# Fitting a helical minibinder to a KilA-N domain

How does a small protein hold a greasy patch bordered by charge? That was the problem posed by this site on a bacterial KilA-N DNA-binding domain-containing protein. Methionine, isoleucine and aromatic side chains lay beside arginines, whose long stems offer nonpolar contact while their tips need water or a polar partner.

The target sequence was: MGKKKSQLVIVPSDLEELIHIVRGQRVMLDADLAKLYGVRTVVNQAVQRSADRFPEDFAFQITQQEFTSLMSQLVTSKVGRGGRRKCPCVFTEHGVAMLSSVLKSPVAAQVNIEIIRTFVRLRRLRRHPVS

The starting binder, 84 residues long, was: GPSFMERFLNGELSPEEAEKFKKVVDILLSGPVTPEEELAFAERVTRFWQAAGEFKGSLKELVEAAKDLFTPEQRKLIEEELAQ

A model of the two together, with the target as the first chain:
């Protein structure tokens, strides 16, 4: 019996909760991007390829203080996230868009479209107080 | 050979070309987007990144090949940036 693929539309309803503010920029954690794309190795390779030369406009490693601050903002956060010993890397809106150029699959394109829509939606909502 | 994006990520573009590419990306991603425009915007951006991930020429050649993905206003700004 042939099984028709129903198209993987895998964007979770809580995608906006995965976007954070660090250094005045909207970013996503590397671990969250890996889960969304389902391809942890490729995300790690993209980060490693740019480790010494990656512009901060695209991705950067956050400090321990920044990471602690993010964890204190999450409603259901779990500090230390499975015993992570290094501070995570985050990707800006530019960096997330860039990942679709290296992931090269139809599923990755669909996920990228939804992430970009979410970033654009957040631009309109002005979620942070003017200060 | 390596794609435009691989060359950018590996630091193989000149500083001038890398900086111009970042400004082109800023232009592509900038501006207000209405709720009705969200899907089309996201599709154009995703297509641009896919093109950059496959394209093997210069930035100027990439922008020309991807010209359909920019609004007329974006094209004007990008042309000004590349002419500098």
């Amino acid at each position: 019996m042939g099984k028709k693929k129903s198209q993987l539309v895998i964007v979770p309803s809580d995608l906006e909760e995965l976007i954070h503010i660090v250094r005045g920029q909207r970013v996503m954690l590397d671990a969250d991007l890996a889960k969304l794309y389902g391809v942890r190795t490729v995300v790690n390779q993209a980060v490693q390829r740019s480790a010494d030369r990656f512009p901060e406009d695209f991705a950067f490693q956050i400090t321990q203080q920044e990471f602690t601050s993010l964890m204190s903002q999450l409603v259901t956060s779990k500090v230390g996230r499975g015993g992570r010993r290094k501070c995570p890397c985050v990707f800006t809106e530019h960096g997330v868009a860039m990942l679709s150029s290296v992931l090269k699959s139809p599923v990755a394109a669909q996920v990228n479209i939804e992430i970009i829509r979410t970033f654009v939606r957040l631009r309109r909502l002005r979620r942070h107080p003017v200060s | 050979g390596p794609s435009f994006m691989e060359r950018f990520l590996n630091g193989e573009l000149s500083p001038e070309e890398a900086e111009k590419f970042k400004k082109v990306v800023d232009i592509l991603l900038s501006g207000p987007v209405t709720p009705e425009e969200e899907l089309a915007f996201a599709e154009r951006v995703t297509r641009f990144w896919q093109a950059a991930g496959e394209f093997k020429g210069s930035l100027k050649e990439l922008v020309e090949a991807a010209k359909d993905l920019f609004t007329p206003e974006q094209r004007k700004l990008i042309e000004e940036e590349l002419a500098q």

All structures and outcomes here were computed, and none was checked by experiment. Each step made one or more swaps in the binder and was compared with the baseline, the best design up to that point.

## Helix 1 and the aromatic contacts

The first step, F8H/L9E/G11P, was computed to be unfavorable. Binder F8 had rested against target P55 and F58, and L9 against target F54 and M98. Now H8 touched target F54 and made a backbone hydrogen bond with target R53, which P11 only grazed, while E9 paired with target R49. The polar links may have been poor compensation for the lost nonpolar contact, though no swap was tested alone.

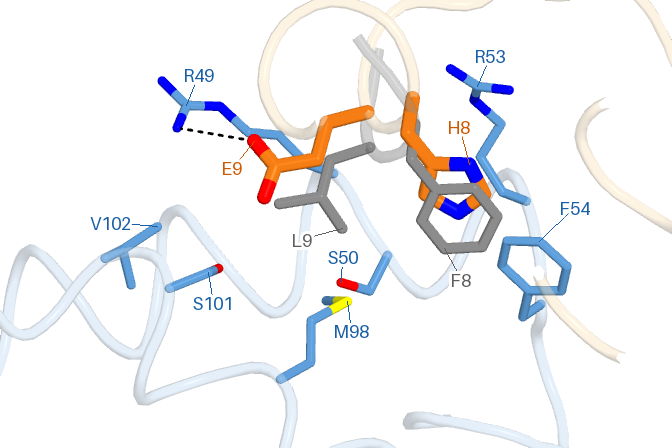
L9E and F8H are shown near target R49, R53, F54 and M98, with old side chains gray, new ones orange and target residues blue. Dashes in these pictures mark polar contacts in a single prediction; the text goes by what most predictions agree on, which may be fewer bonds.

With F41Q, in helix 3, the modelled interaction got weaker. The phenylalanine had covered target I116 and V120, but glutamine reached only V120. Binder V33 also lost its backbone hydrogen bond with target R124.

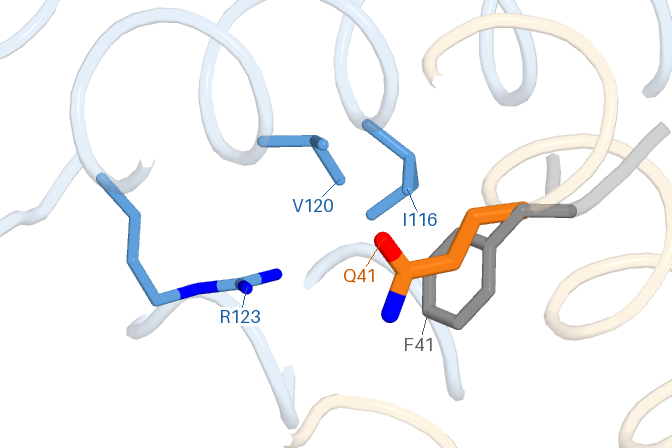
F41Q is shown with target I116, V120 and R123.

K22L/G31E/V45M was inferior by the score. In helix 2, leucine kept the lysine's contact with target F58 but gave up target P55 and the salt bridge to target D57. E31, in a loop, found no stable partner, and M45 only skimmed target I116, where valine had been seated. Either lost charge pairing or looser packing could have contributed.

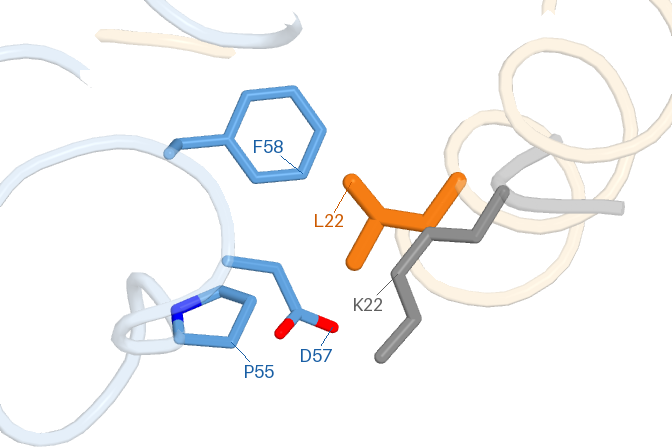
K22L is shown with target P55, D57 and F58.

The predicted effect of G53M was negative. The glycine's backbone hydrogen bond with target K104 gave way to methionine contacts with target S101 and K104. Salt bridges formed elsewhere, but binder E43 and T46 left target I113, and binder W49 left target F58. Extra bulk here perhaps unseated helix 3.

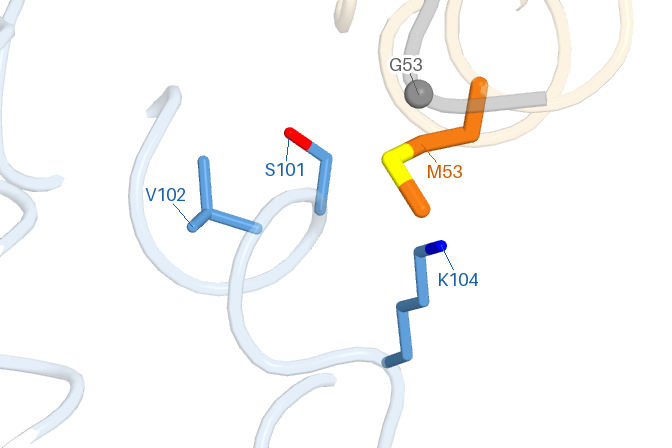
G53M is shown with target S101, V102 and K104.

## Helix 2 and the target's histidine

The modelled interface deteriorated with D26L. Aspartate had hydrogen-bonded to target H94, whereas leucine could only lean against it. Binder V25 lost that histidine too, and the bridge from binder K22 to target D57 disappeared.

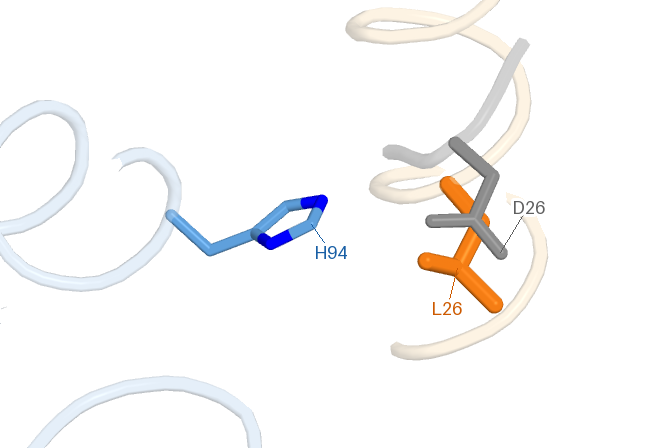
D26L is shown beside target H94.

D26E was computed to be favorable and became the baseline. Yet the longer glutamate only brushed target H94, with no hydrogen bond, and binder V25 again lost contact. Taken with the leucine result, this suggested that an acid suited the position, but the contacts did not explain the gain.

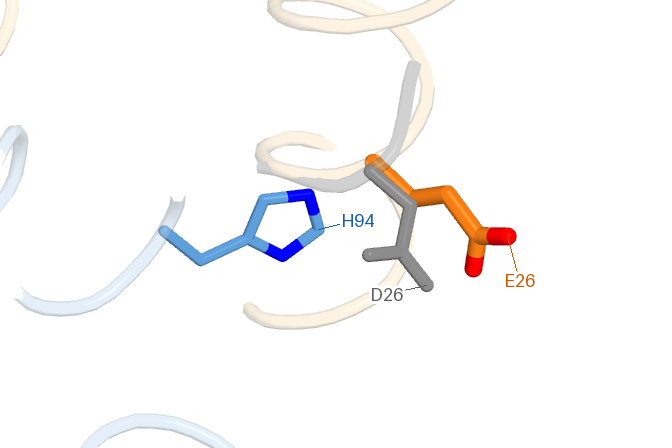
D26E is shown beside target H94.

For L29V, the predicted effect was negative. Valine retained target H94 and the backbone hydrogen bond with target R123, but no longer touched target A97. The shorter side chain probably left a gap that leucine had filled.

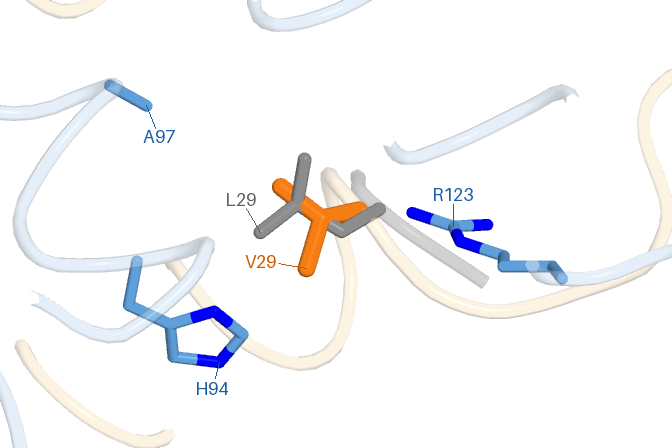
L29V is shown with target H94, A97 and R123.

## The methionine patch and the arginine edge

M5E/E38W/A42S was computed to be strongly unfavorable. Binder M5 had lain against target M98 and S101, E38 had paired with target R124, and A42 had nestled among target I113, I116 and R117. The variant could not be placed reliably, so its contacts were unknown. Making nonpolar contacts polar while removing a salt bridge plausibly cost too much.

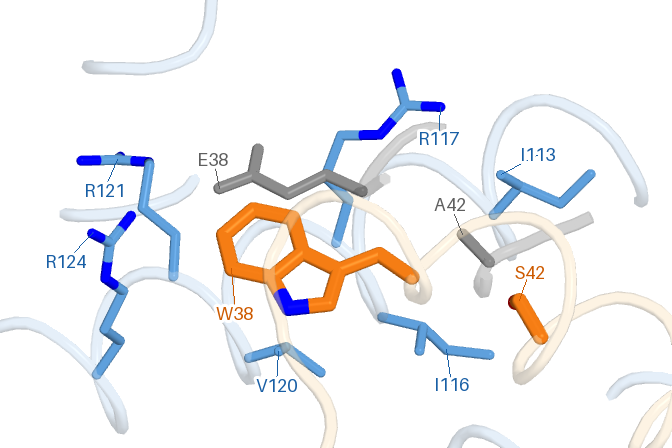
E38W and A42S are shown with target I113, I116, R117, V120, R121 and R124.

With M5L alone, the modelled interaction got much weaker. Leucine kept target M98 but lost target S101. Binder W49 also parted from target S100 and S101, and binder L9 from target R53. Shape evidently mattered here, since both side chains were hydrophobic.

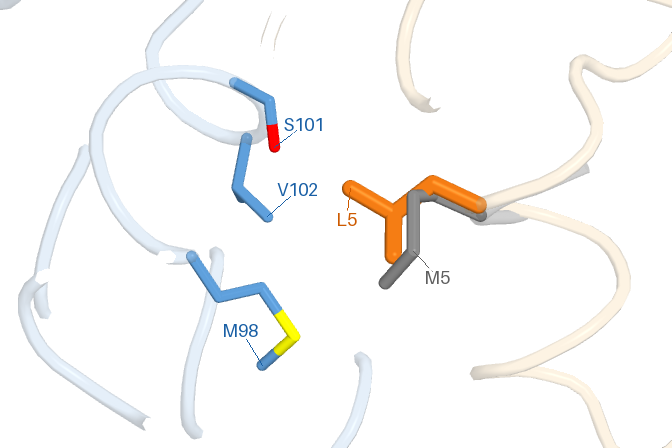
M5L is shown with target M98, S101 and V102.

L9Y/P35Y/Q50E was far inferior by the score. Leucine had sat against target R53 and F54, while tyrosine turned to target M98 and V102 and made a backbone hydrogen bond with R53. Y35 lost most of the proline's contact with target R124, and position 50 stayed peripheral. Binder F8 left target P55, and binder E26 approached the like-charged target D57. The larger rings may have disturbed the fit.

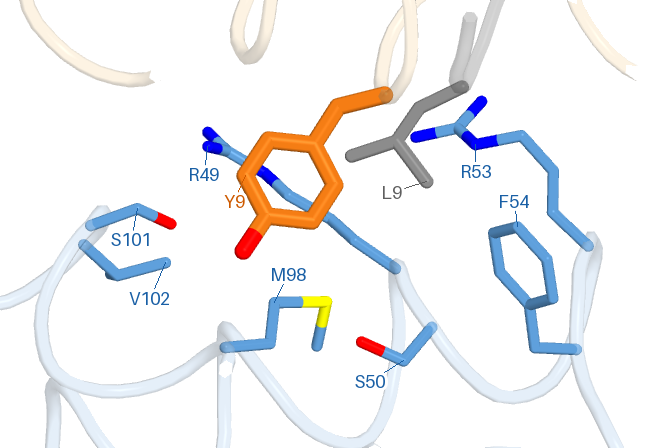
L9Y is shown with target R53, F54, M98 and V102.

## The central surface and its borders

The modelled interface improved with W49F, which was carried forward. Phenylalanine gave up the tryptophan's contact with target F58 but kept target A97, M98, S100 and S101. Binder V45 now reached target A97 and Q50 reached target S100, although T46 and G53 lost hydrogen bonds. The smaller ring may have let this part of helix 3 settle closer.

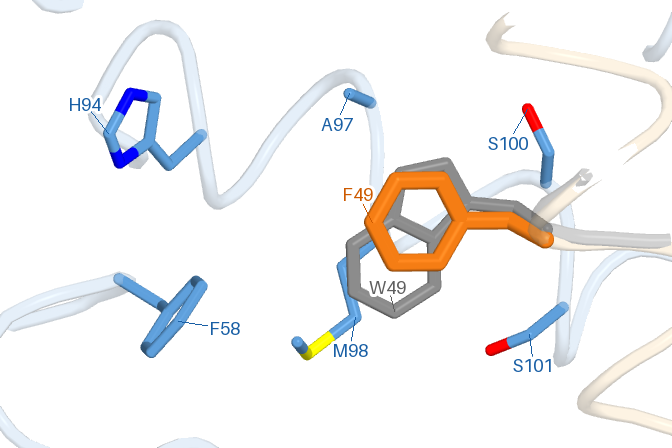
W49F is shown with target F58, A97, M98, S100 and S101.

L29R had a large negative predicted effect. Arginine still touched target H94 but lost target A97 and the backbone bond with target R123. The binder shifted, taking its F8 away from target P55 and M98. A long, charged side chain seemed a poor match for the leucine's niche.

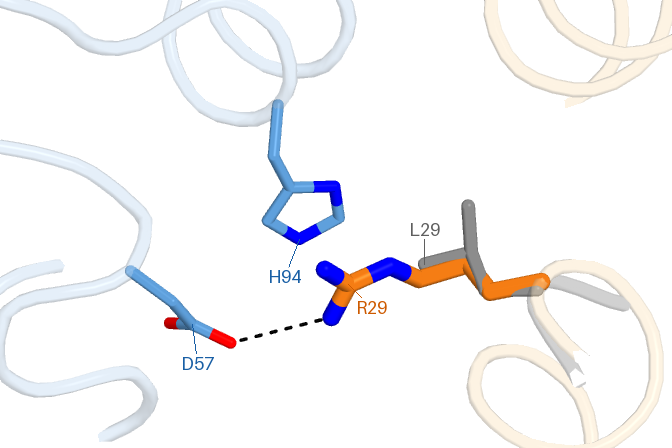
L29R is shown with target D57 and H94, with the old binder overlaid on the new pose.

With L29W/V33E/A42Y, the modelled interface deteriorated sharply. W29 kept target H94 and A97 and hydrogen-bonded to H94, but lost the backbone link to target R123. E33 abandoned the valine's contacts with target V120 and R124. Y42 left target I113, kept I116, and reached target V120 and E93. The binder again moved, perhaps because the rings needed more room.

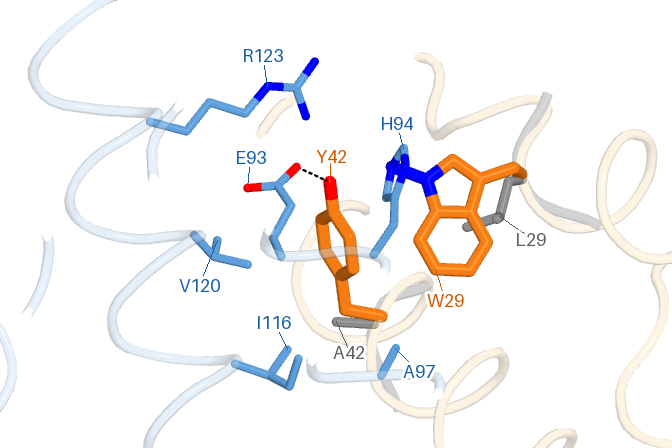
A42Y and L29W are shown with target E93, H94, A97, I116, V120 and R123, with the old binder overlaid on the new pose.

Q50E, now alone, was about level by the score, and the baseline stayed. Glutamine had rested on target S100, whereas glutamate only skirted target S100 and A109. Gains and losses nearby apparently balanced, suggesting that this swap had not driven the earlier decline with L9Y/P35Y/Q50E.

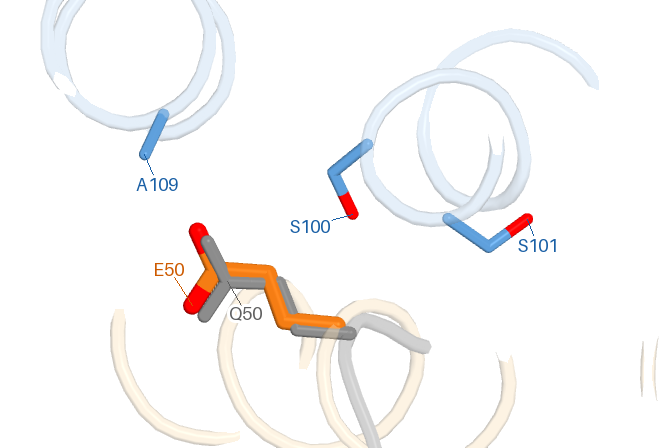
Q50E is shown with target S100, S101 and A109.

## Contacts across the helices

M5I/K22R/F41E was superior by the score and became the baseline. I5 released target M98 but, unlike leucine, kept target S101. R22 left target P55 and F58 and lay against target D57, preserving the salt bridge. E41 kept only target V120, as glutamine had. Elsewhere, binder F8 gained target F58, F21 gained target M98 and L29 gained target E93, while F49 lost target S100 and S101. This redistributed packing may have helped, but no single swap could be credited.

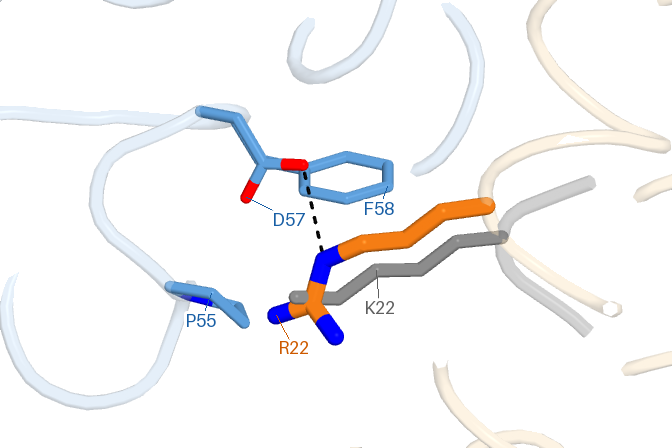
K22R is shown with target P55, D57 and F58.

I5M/E26D/F49W restored starting residues, and the modelled interaction got weaker. M5 regained target M98, D26 its hydrogen bond with target H94, and W49 its contact with target F58. However, binder F21 lost M98, and binder L29 and V45 lost target A97. Recovering local contacts seemingly came at the neighbors' expense.

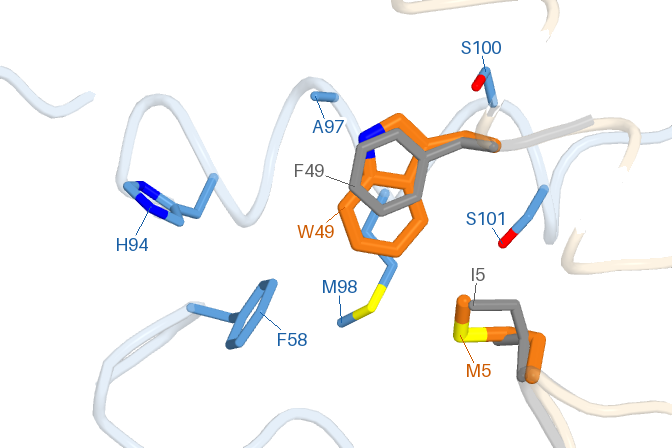
F49W and I5M are shown with target F58, H94, A97, M98 and S101.

The predicted effect of E41I was roughly neutral, so glutamate stayed. Both residues touched target V120. Binder E26 gained polar links to target H94 and R123, while binder F21, L29 and G31 each lost a contact. The charge at position 41 therefore appeared dispensable.

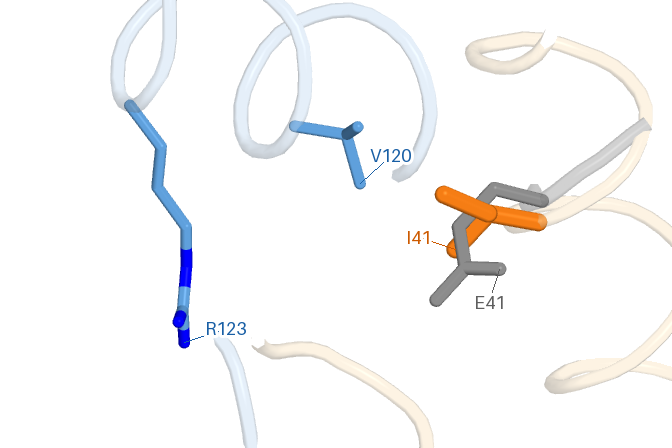
E41I is shown with target V120 and R123.

## What the target wants

The best design carried M5I/K22R/D26E/F41E/W49F. It was far superior to the start by the score, and its interface was predicted with confidence.

Its sequence was: GPSFIERFLNGELSPEEAEKFRKVVEILLSGPVTPEEELAEAERVTRFFQAAGEFKGSLKELVEAAKDLFTPEQRKLIEEELAQ

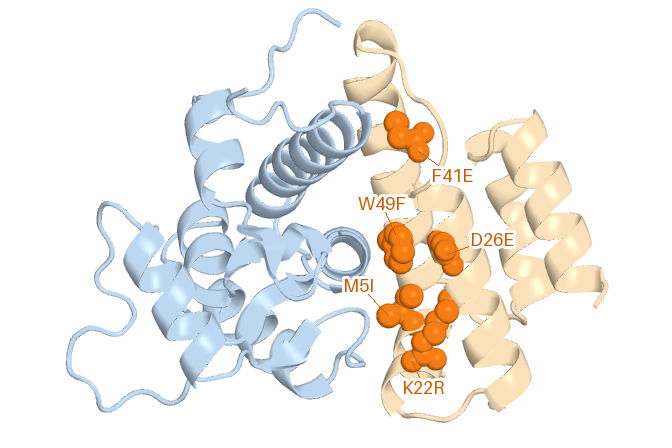
The final complex is shown with the target pale blue, the binder pale orange and the side chains that differ from the start as orange spheres.

The predictions favored a closely fitted nonpolar center. Around target H94, A97 and M98, that meant leucine at binder position 29 and phenylalanine rather than tryptophan at 49, supported by F21, V25 and V45. Binder F8 and L9 covered the target's F54, P55 and F58 loop, while small A42 sat against target I113 and I116. At position 5, methionine or isoleucine reached target S101, and leucine fared badly.

Around the border, the preferred designs kept a base at binder position 22 for target D57, glutamate at 26, and E38 for target R121 and R124, though only position 26 was probed by single swaps. Position 50 accepted glutamine or glutamate. Position 41 accepted glutamate or isoleucine in the final setting, although glutamine had been inferior to phenylalanine earlier.

The predictions argued against shortening or charging position 29, adding bulk at 53, and combinations that put large rings or polar groups at 9 and 42. Above all, they favored side chains that let their neighbors stay seated, since new hydrogen bonds and salt bridges often failed to make up for disturbed packing.